# Substitutions in a minibinder against a DUF1579 family protein

The starting design is a 68-residue, three-helix minibinder that lays its first helix across the strands of a DUF1579 family protein from Endozoicomonas. All structures and binding effects are computed rather than measured, and may be mistaken.

Target sequence: MLWQNVLRTFVGEFRVQSHIYRDNEKCTFPGVQTGALVNNGRGVMAQYIANSAEAEPVRMQGMLTYNSSKSRFECAWAGSNVEGIVYYHGQLENEKLVLSQATSDSDRRVMTTEFLDDDHFNVLLNPGMTFPDYQSVSEFSRL

Starting design: KKKELQKLLFIIRAAAFLANMAIDEKDIERIVKKKFKKNGGNYKKTLKEALKEARDESNRRRRRRRRR

Co-folded model of the target and the binder:
Amino acid sequence: MLWQNVLRTFVGEFRVQSHIYRDNEKCTFPGVQTGALVNNGRGVMAQYIANSAEAEPVRMQGMLTYNSSKSRFECAWAGSNVEGIVYYHGQLENEKLVLSQATSDSDRRVMTTEFLDDDHFNVLLNPGMTFPDYQSVSEFSRL
Amino acid sequence: KKKELQKLLFIIRAAAFLANMAIDEKDIERIVKKKFKKNGGNYKKTLKEALKEARDESNRRRRRRRRR
């Protein structure tokens, strides 16, 4: 899978169902994400909006790029529920996009994208050490 | 009200996890329980106030790290 095709997968509008798990407990947050190519096709600028009666509304902005000089993907997210910017970088591994948080090893989270088809993908967020019992799976469906 | 408190604890911890807050689960529990009692068990008010306090505490802890 070429890095250009990986970026294009995130282009468009998506319904997102984010499931958060801890032990036997689960909650689900519905949301919408949009993405557009930027930087002459070397990046995707994304906006994510989640509204739920059971949680505070979330608005996030992010960018996913391919860094040719380092031969890796780089990702940054910021938003209303995050202080500062959260950075990730990584590679395609076994046809999955695996992004590790750019932080200390003890609090490093891993975001893995599983590509199901051109219109569906899942993003798994595995925990670091601050919240070790939590995991999330976000299911994306192109509108 | 017990089920509402447990749901609040889960939701606020989940939000802190997603937001990568610099605050641990014990501190979040203390904040949520304090606000829940203060607000007479009001779910939406507790959710909003506890998240704000957790975020403010996370910000304070990040600033302390920068001084070193």
């Amino acid at each position: 899978m070429l890095w250009q095709n990986v970026l294009r997968t995130f282009v468009g509008e998506f319904r997102v169902q984010s499931h958060i798990y801890r032990d036997n407990e689960k909650c689900t947050f519905p949301g919408v994400q949009t993405g557009a190519l930027v930087n002459n096709g070397r990046g995707v600028m994304a906006q994510y909006i989640a509204n739920s009666a059971e949680a505070e509304p979330v608005r996030m902005q992010g960018m996913l790029t391919y860094n040719s000089s380092k031969s890796r993907f780089e990702c940054a997210w910021a938003g209303s529920n995050v202080e500062g910017i959260v950075y990730y970088h990584g590679q395609l591994e076994n046809e999955k996009l695996v992004l590790s948080q750019a932080t200390s090893d003890s609090d490093r989270r891993v975001m893995t994208t599983e590509f199901l088809d051109d219109d569906h993908f899942n993003v798994l967020l595995n925990p670091g050490m601050t919240f070790p019992d939590y995991q999330s799976v976000s299911e994306f469906s192109r509108l | 009200k017990k089920k509402e408190l447990q749901k609040l604890l889960f939701i606020i911890r989940a939000a802190a996890f997603l937001a990568n807050m610099a605050i641990d689960e014990k501190d979040i529990e203390r904040i949520v329980k304090k606000k829940f009692k203060k607000n007479g068990g009001n779910y939406k008010k507790t959710l909003k106030e506890a998240l704000k306090e957790a975020r403010d505490e996370s910000n304070r802890r990040r600033r302390r790290r920068r001084r070193r």

On helix 1, binder F10 rests against target R22, E25, K26 and C27, binder A14 and L18 meet target I20, and binder F17 lies among target L125, P127, F131, Y134 and Q135. Helix 2 covers target F131, while helix 3 runs past the target's acidic E54, E56 and E83. Each step modifies the best design so far, called the reference, and is compared with it.

## A19F

The modelled interface after A19F is plausibly more stable. Alanine at the end of helix 1 touches target N81, whereas phenylalanine reaches target F29, A50, S52 and V58, a largely nonpolar patch that probably suits the ring. The pose shifts, bringing binder A15 and L18 onto target F29 and breaking the salt bridge from binder K7 to target E54. This variant becomes the reference.

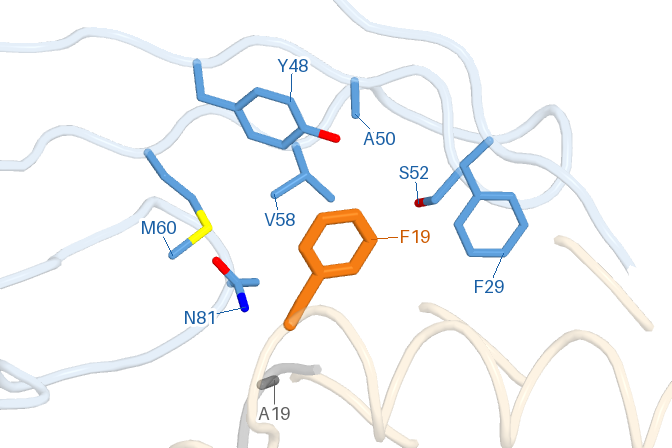
A19F near target F29, A50, S52 and V58, with the old side chain gray, the new one orange and target residues blue. The close-ups each come from a single predicted structure, whose polar contacts are dashed; the text counts only contacts that most of the models share.

## L18F/A50G

Predicted engagement of the target intensifies with L18F/A50G. On helix 1, F18 keeps the leucine's contacts with target S18, I20 and F29 and adds target Y48 and S136, the latter lost by binder F17. Binder position 50, on helix 3, has no lasting contact before or after. Broader coverage of the strands by the ring is the likelier cause, although neither substitution is tested alone. Both are carried forward.

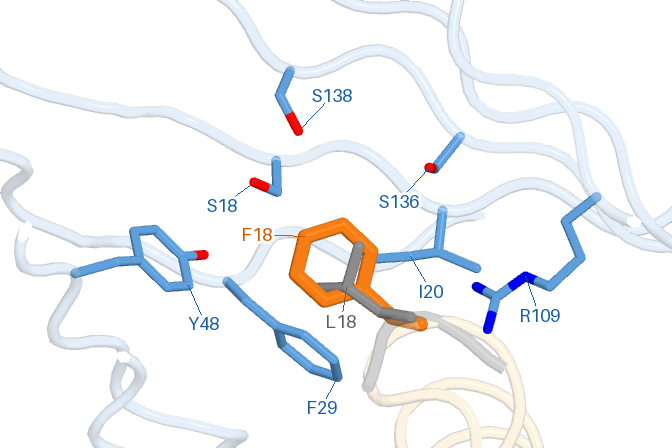
L18F among target S18, I20, F29, Y48 and S136.

## N20L/L47M

Computed against the reference, N20L/L47M is negative for binding. In the loop after helix 1, N20 hydrogen-bonds to target R109; leucine stays against that arginine and reaches target V86, but its side chain cannot make the bond. On helix 3, position 47 trades target A53 for E54. The missing polar partner for R109 may explain the decline, and the pair is discarded.

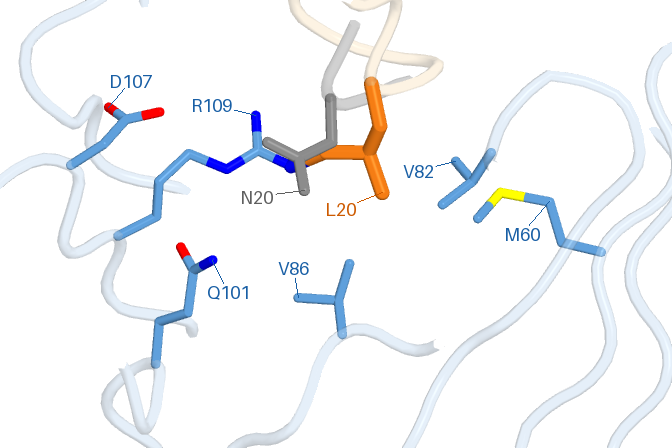
N20L beside target V86 and R109.

## I11W/I28D/R63K

I11W/I28D/R63K is predicted to be a large regression from the reference. The variant cannot be placed reliably, so only the former contacts offer clues. Binder I11 grazes target F29 and A53, binder I28 leans on target F131, and binder R63 forms a salt bridge with target E83. Tryptophan may crowd helix 1, and aspartate is a poor partner for an aromatic face, but their effects cannot be separated.

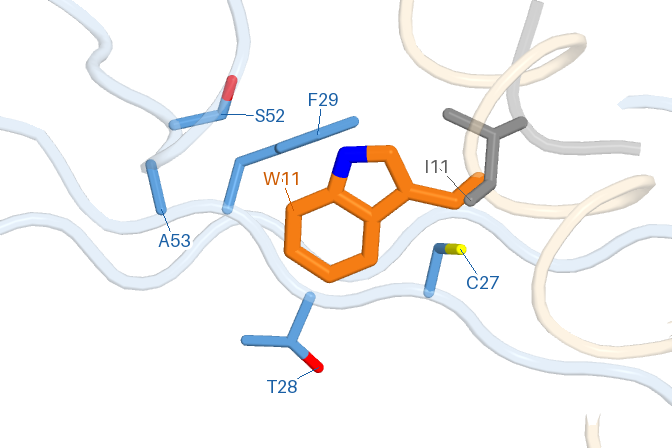
I11W with target C27, F29 and A53.

## A14D/F17K/L51G

Carrying A14D/F17K/L51G, the binder is expected to attach far less firmly, and no dependable pose emerges. In the reference, binder A14 and F17 both meet target I20, F17 also fills the site around target L125 and F131, and binder L51 touches target A55. Burying charges on this nonpolar surface is probably costly, and glycine may also loosen helix 3. None is kept.

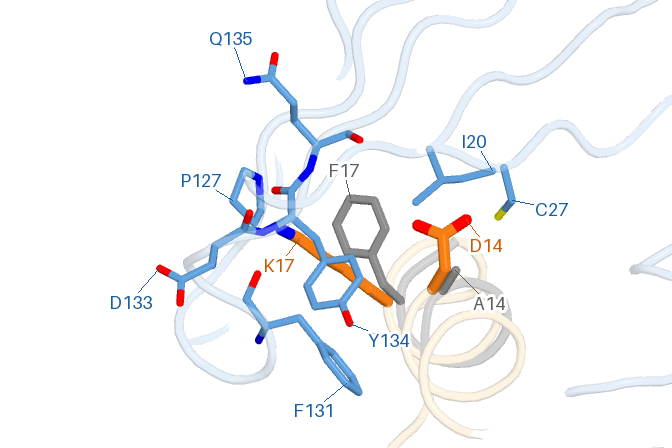
F17K and A14D laid onto the earlier design's pose, near target I20, P127, F131 and Y134.

## N20D/R66E

In the N20D/R66E variant, predicted recognition of the target is essentially intact. Binder D20 forms a salt bridge with target R109 and a hydrogen bond to target Q101, while charge reversal at binder position 66 removes a bridge to target E83. Elsewhere, binder K44 pairs with target E54 and binder F19 leaves target S52. Gains and losses may cancel, and the reference stands.

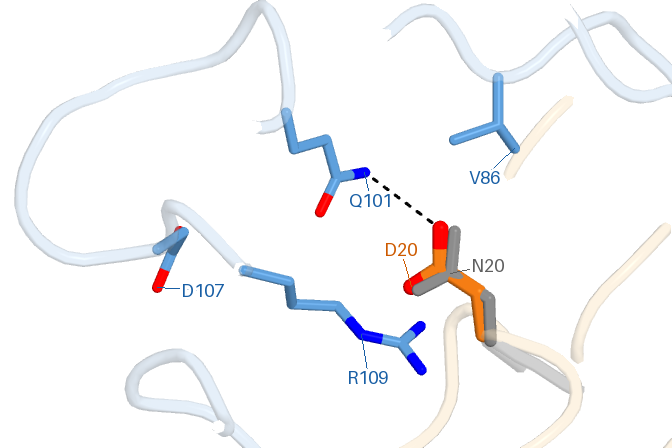
N20D near target Q101, D107 and R109.

## R13G/F17W/F19L

After R13G/F17W/F19L, the computed interface is plausibly much less stable. Binder L19 retains only target V58, giving up F29, A50, S52 and a backbone hydrogen bond to N81. Binder W17 keeps the phenylalanine's partners and adds contact with target R109 and S136. Binder G13 escapes the like charge of target R22 but may weaken helix 1. The poorly filled patch at position 19 is a reasonable suspect, though not an isolated one, and the set is dropped.

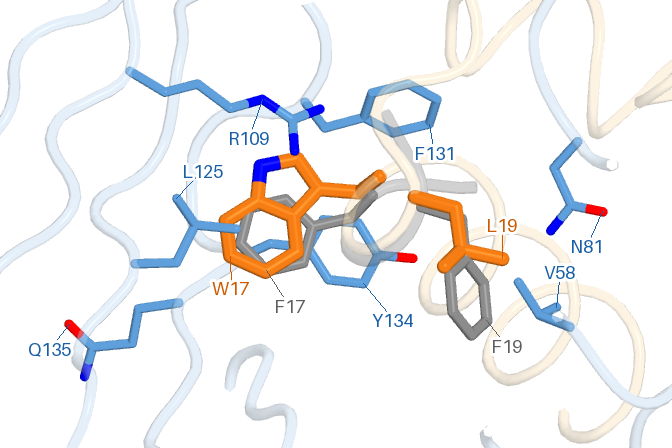
F17W and F19L with target V58, N81, R109, L125 and F131.

## L47F

Modelled engagement by the L47F variant persists almost unchanged. The ring on helix 3 meets target E54 and A55 in place of A53, while binder L51 loses target A55 and binder F19 loses target S52. The added bulk seems only to redistribute contact along this target loop, so leucine stays.

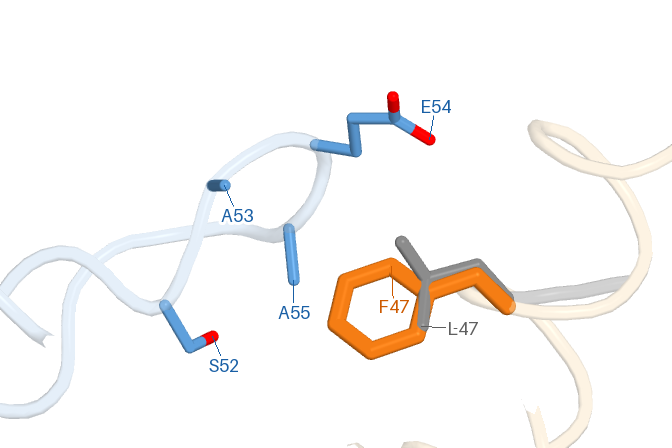
L47F alongside target A53, E54 and A55.

## R13S/F19Y/N59S

The computed outcome of R13S/F19Y/N59S is about flat for binding. Binder S13 removes a positive charge near target R22 and touches target Y134, and binder S59 still meets target E83. Binder Y19 holds target F29, S52 and V58 but loses A50, while binder F18 slips from target Y48. Tyrosine appears tolerable in this combination, but the reference is retained.

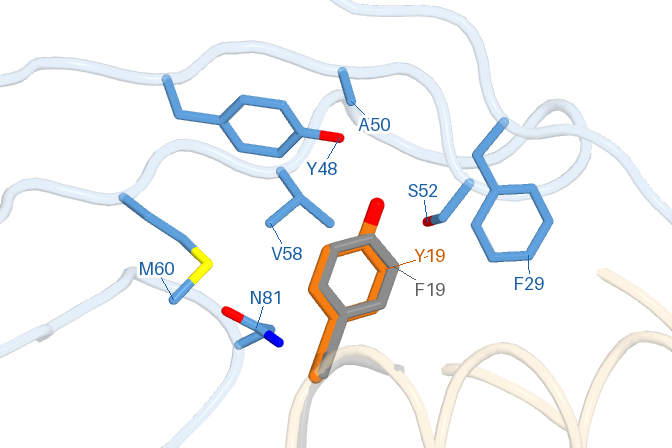
F19Y among target F29, S52, V58 and N81.

## A14Y

A14Y marks a severe predicted regression, with no trustworthy placement of the binder. The alanine's methyl group sits directly against target I20, in the middle of the binding face of helix 1. A tyrosine probably cannot fit there without lifting the helix off the strands. Since the substitution is made alone, the loss belongs to this position, and alanine remains.

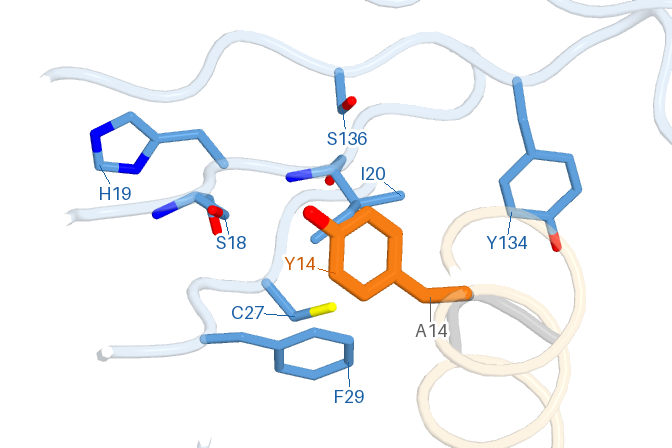
A14Y laid onto the earlier design's pose, with target S18, I20, F29 and Y134.

## A14V/F17I/L47R

With A14V/F17I/L47R, the binder is predicted to hold the target far more loosely, and its pose is uncertain. Valine adds bulk where alanine meets target I20, isoleucine removes the ring lying against target F131 and Y134, and arginine replaces a leucine beside target A53. The β-branched residues may suit both helix 1 and its close fit poorly, though the blame cannot be apportioned. The reference is unchanged.

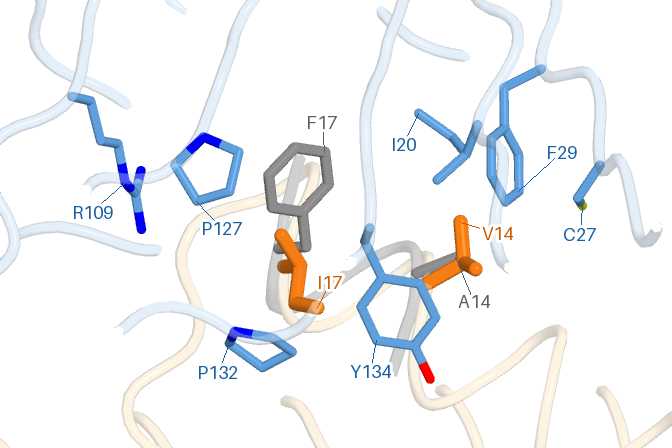
F17I and A14V near target I20, F29, P127 and Y134.

## N20D/M21L/R55T

Recognition by the N20D/M21L/R55T variant is modelled as about equal to that of the reference. Binder D20 again bridges to target R109, but lies near the like charge of target D107, and binder L21 only brushes the target. Binder T55 loses the arginine's salt bridge to target E56, which binder K48 takes up. The charge pairs seem rearranged without net benefit, and none of these substitutions is adopted.

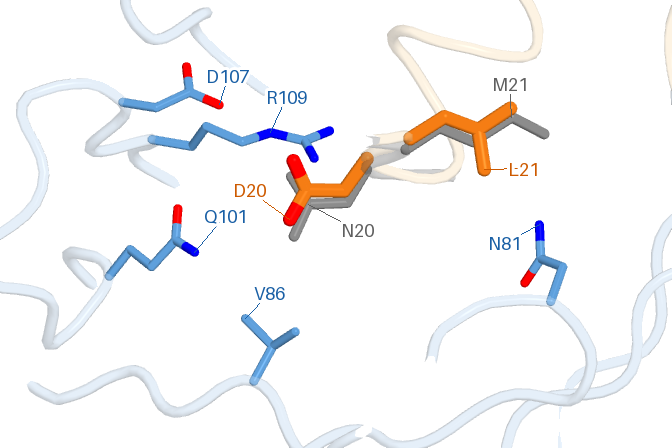
N20D and M21L with target N81, D107 and R109.

## R13K/E25Q/R55N

The predicted interface after R13K/E25Q/R55N is plausibly more stable. Binder R13 sits near the like charge of target R22, whereas K13 lies against target F131 and Y134. On helix 2, Q25 gives up a salt bridge with target R22 but hydrogen-bonds to target D133 and the T130 backbone. On helix 3, N55 gives up the bridge to target E56 and, along with binder N59, bonds to the backbone of target N81. Neutral amides, which both donate and accept hydrogen bonds, may suit these loops better than the original charges. All three substitutions enter the reference and share the credit.

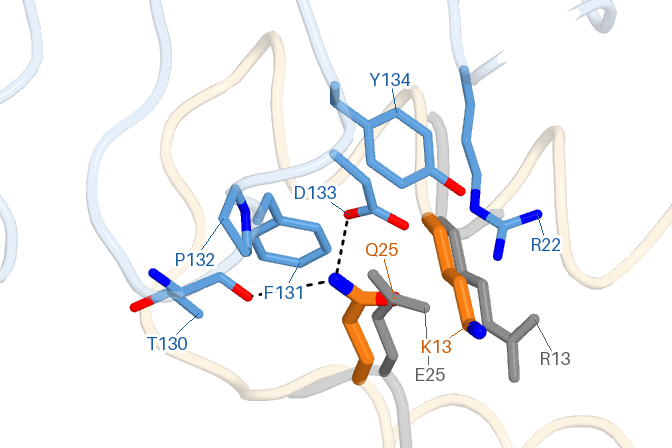
E25Q and R13K near target R22, T130, F131, D133 and Y134.

## F17Y/S58G

F17Y/S58G strengthens the predicted engagement. Binder Y17 keeps most of the phenylalanine's nonpolar contacts, exchanges target P127 for S136, and adds hydrogen bonds to the target backbone at L125, N126 and S136. Binder position 58 makes no sustained contact as either residue. Elsewhere, binder K44 pairs with target E54 and binder F18 loses target Y48. The hydroxyl probably anchors the ring to backbone groups lining its site, although a contribution from glycine is not excluded. Both are carried forward.

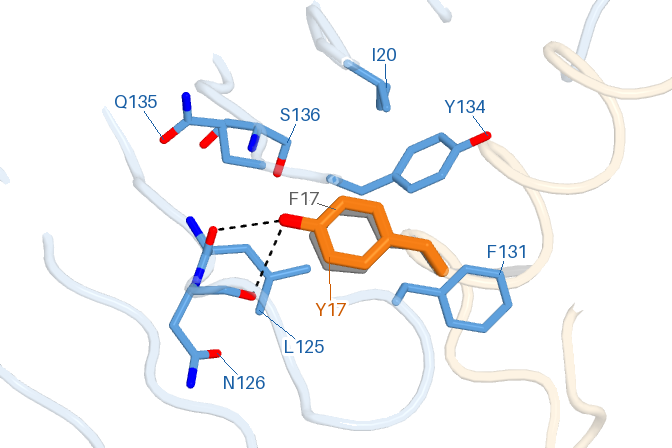
F17Y among target L125, N126, F131, Y134 and S136.

## K7R

Computed against this reference, K7R is roughly neutral for binding. The lysine, early in helix 1, has no persistent partner, while arginine reaches the backbone of target K26 with a hydrogen bond. Binder K44 meanwhile loses its salt bridge to target E54. A bond at the rim may be worth little, and lysine stays.

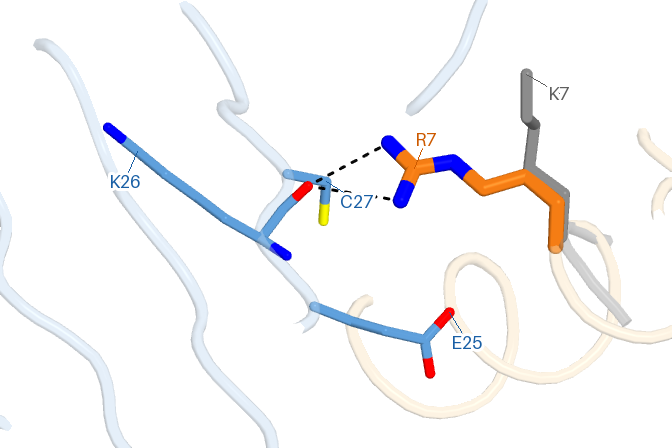
K7R beside target E25, K26 and C27.

## K44N/N55E

K44N/N55E brings no appreciable predicted change from the reference. Binder N44 loses the salt bridge and only skims target E54, while binder E55 stays against target N81 without the hydrogen bond to its backbone. The contacts do not explain why these losses cost so little, and the pair is not adopted.

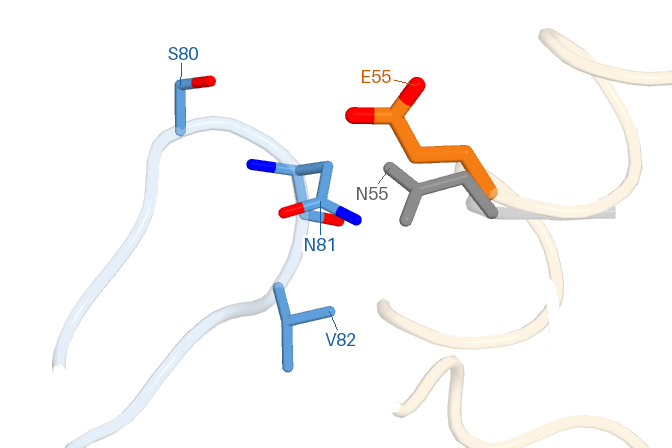
N55E next to target S80, N81 and V82.

## L51F

Carrying L51F, the binder is expected to attach about as firmly as before. Leucine on helix 3 hardly reaches target S52 and A55, whereas the ring settles on A55. Binder L47 takes over contact with target E54 from binder K44, whose salt bridge disappears. This looks like another even exchange along the loop, and the reference stands.

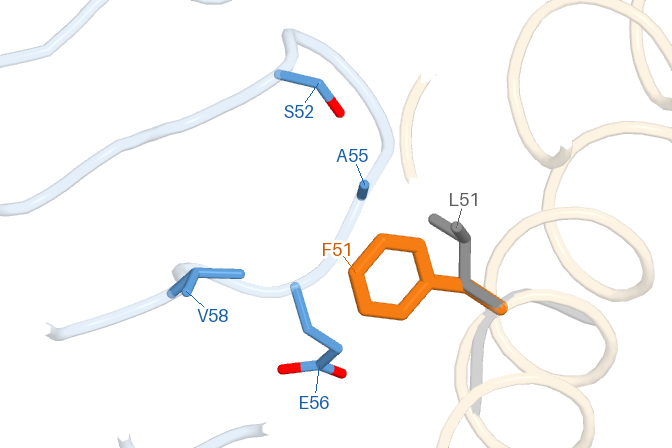
L51F near target S52, A55, E56 and V58.

## A14G/F19Y

In the A14G/F19Y variant, predicted recognition is poorer. Without its methyl group, binder position 14 only grazes target I20, and binder Y19 keeps target F29 and V58 but loses A50. Polar links from helix 3 to target E54 and N81 also lapse. The earlier tolerance of F19Y points toward glycine, which fills less space and favors helices less, but that comparison involves other substitutions. Neither is kept.

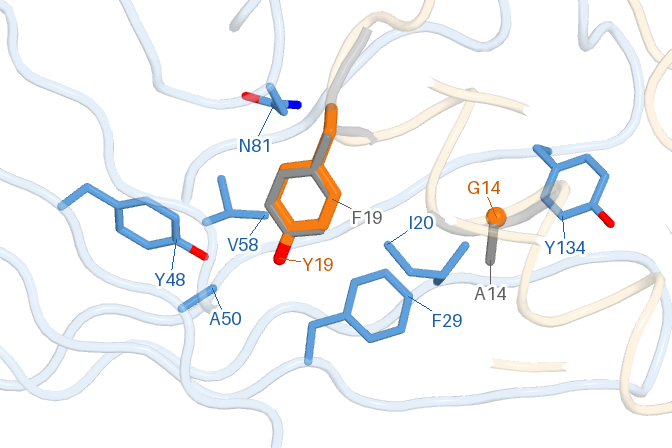
F19Y and A14G with target I20, F29, A50 and V58.

## The resulting design and the target's preferences

The best design is the reference reached with F17Y/S58G. It carries R13K/F17Y/L18F/A19F/E25Q/A50G/R55N/S58G, is predicted to bind far better than the starting design, and has a confidently modelled interface.

Final design: KKKELQKLLFIIKAAAYFFNMAIDQKDIERIVKKKFKKNGGNYKKTLKEGLKEANDEGNRRRRRRRRR

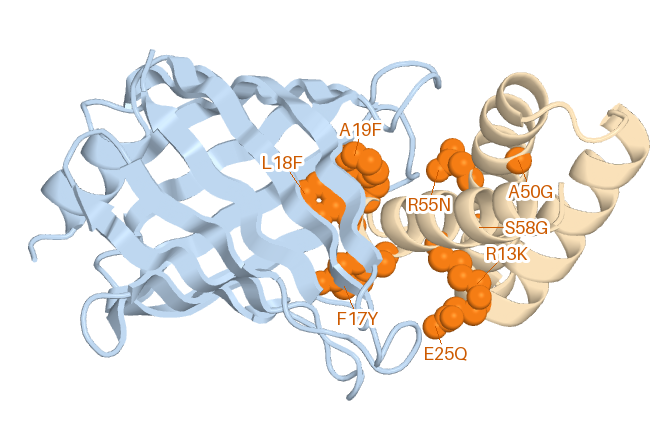
The whole final complex, with the target pale blue, the binder pale orange and side chains that differ from the start as orange spheres.

The predictions favor an aromatic cluster at the end of helix 1. Binder position 17 suits tyrosine, which lies against target I20, L125, F131 and Y134 while bonding to the nearby backbone. Phenylalanine suits position 18, over target I20 and F29, and position 19, against target F29, A50 and V58; only the last of these gains is shown by a single substitution. Binder position 14 is best left as alanine, apparently small enough to let the helix lie close yet large enough to touch target I20.

Around this core, the models favor K13, Q25 and N55 as a group, with the amides bonding to target loops. They also favor keeping nonpolar I28 over target F131, and an asparagine or aspartate at position 20 to partner target R109. Extra bulk at binder positions 47 and 51 and rearranged salt bridges at the rim offer little. The clearest thing to avoid is a large side chain at position 14. On the evidence of combined substitutions, the predictions also disfavor glycine or charge there, a non-aromatic residue at 17, and leucine at 19 or 20.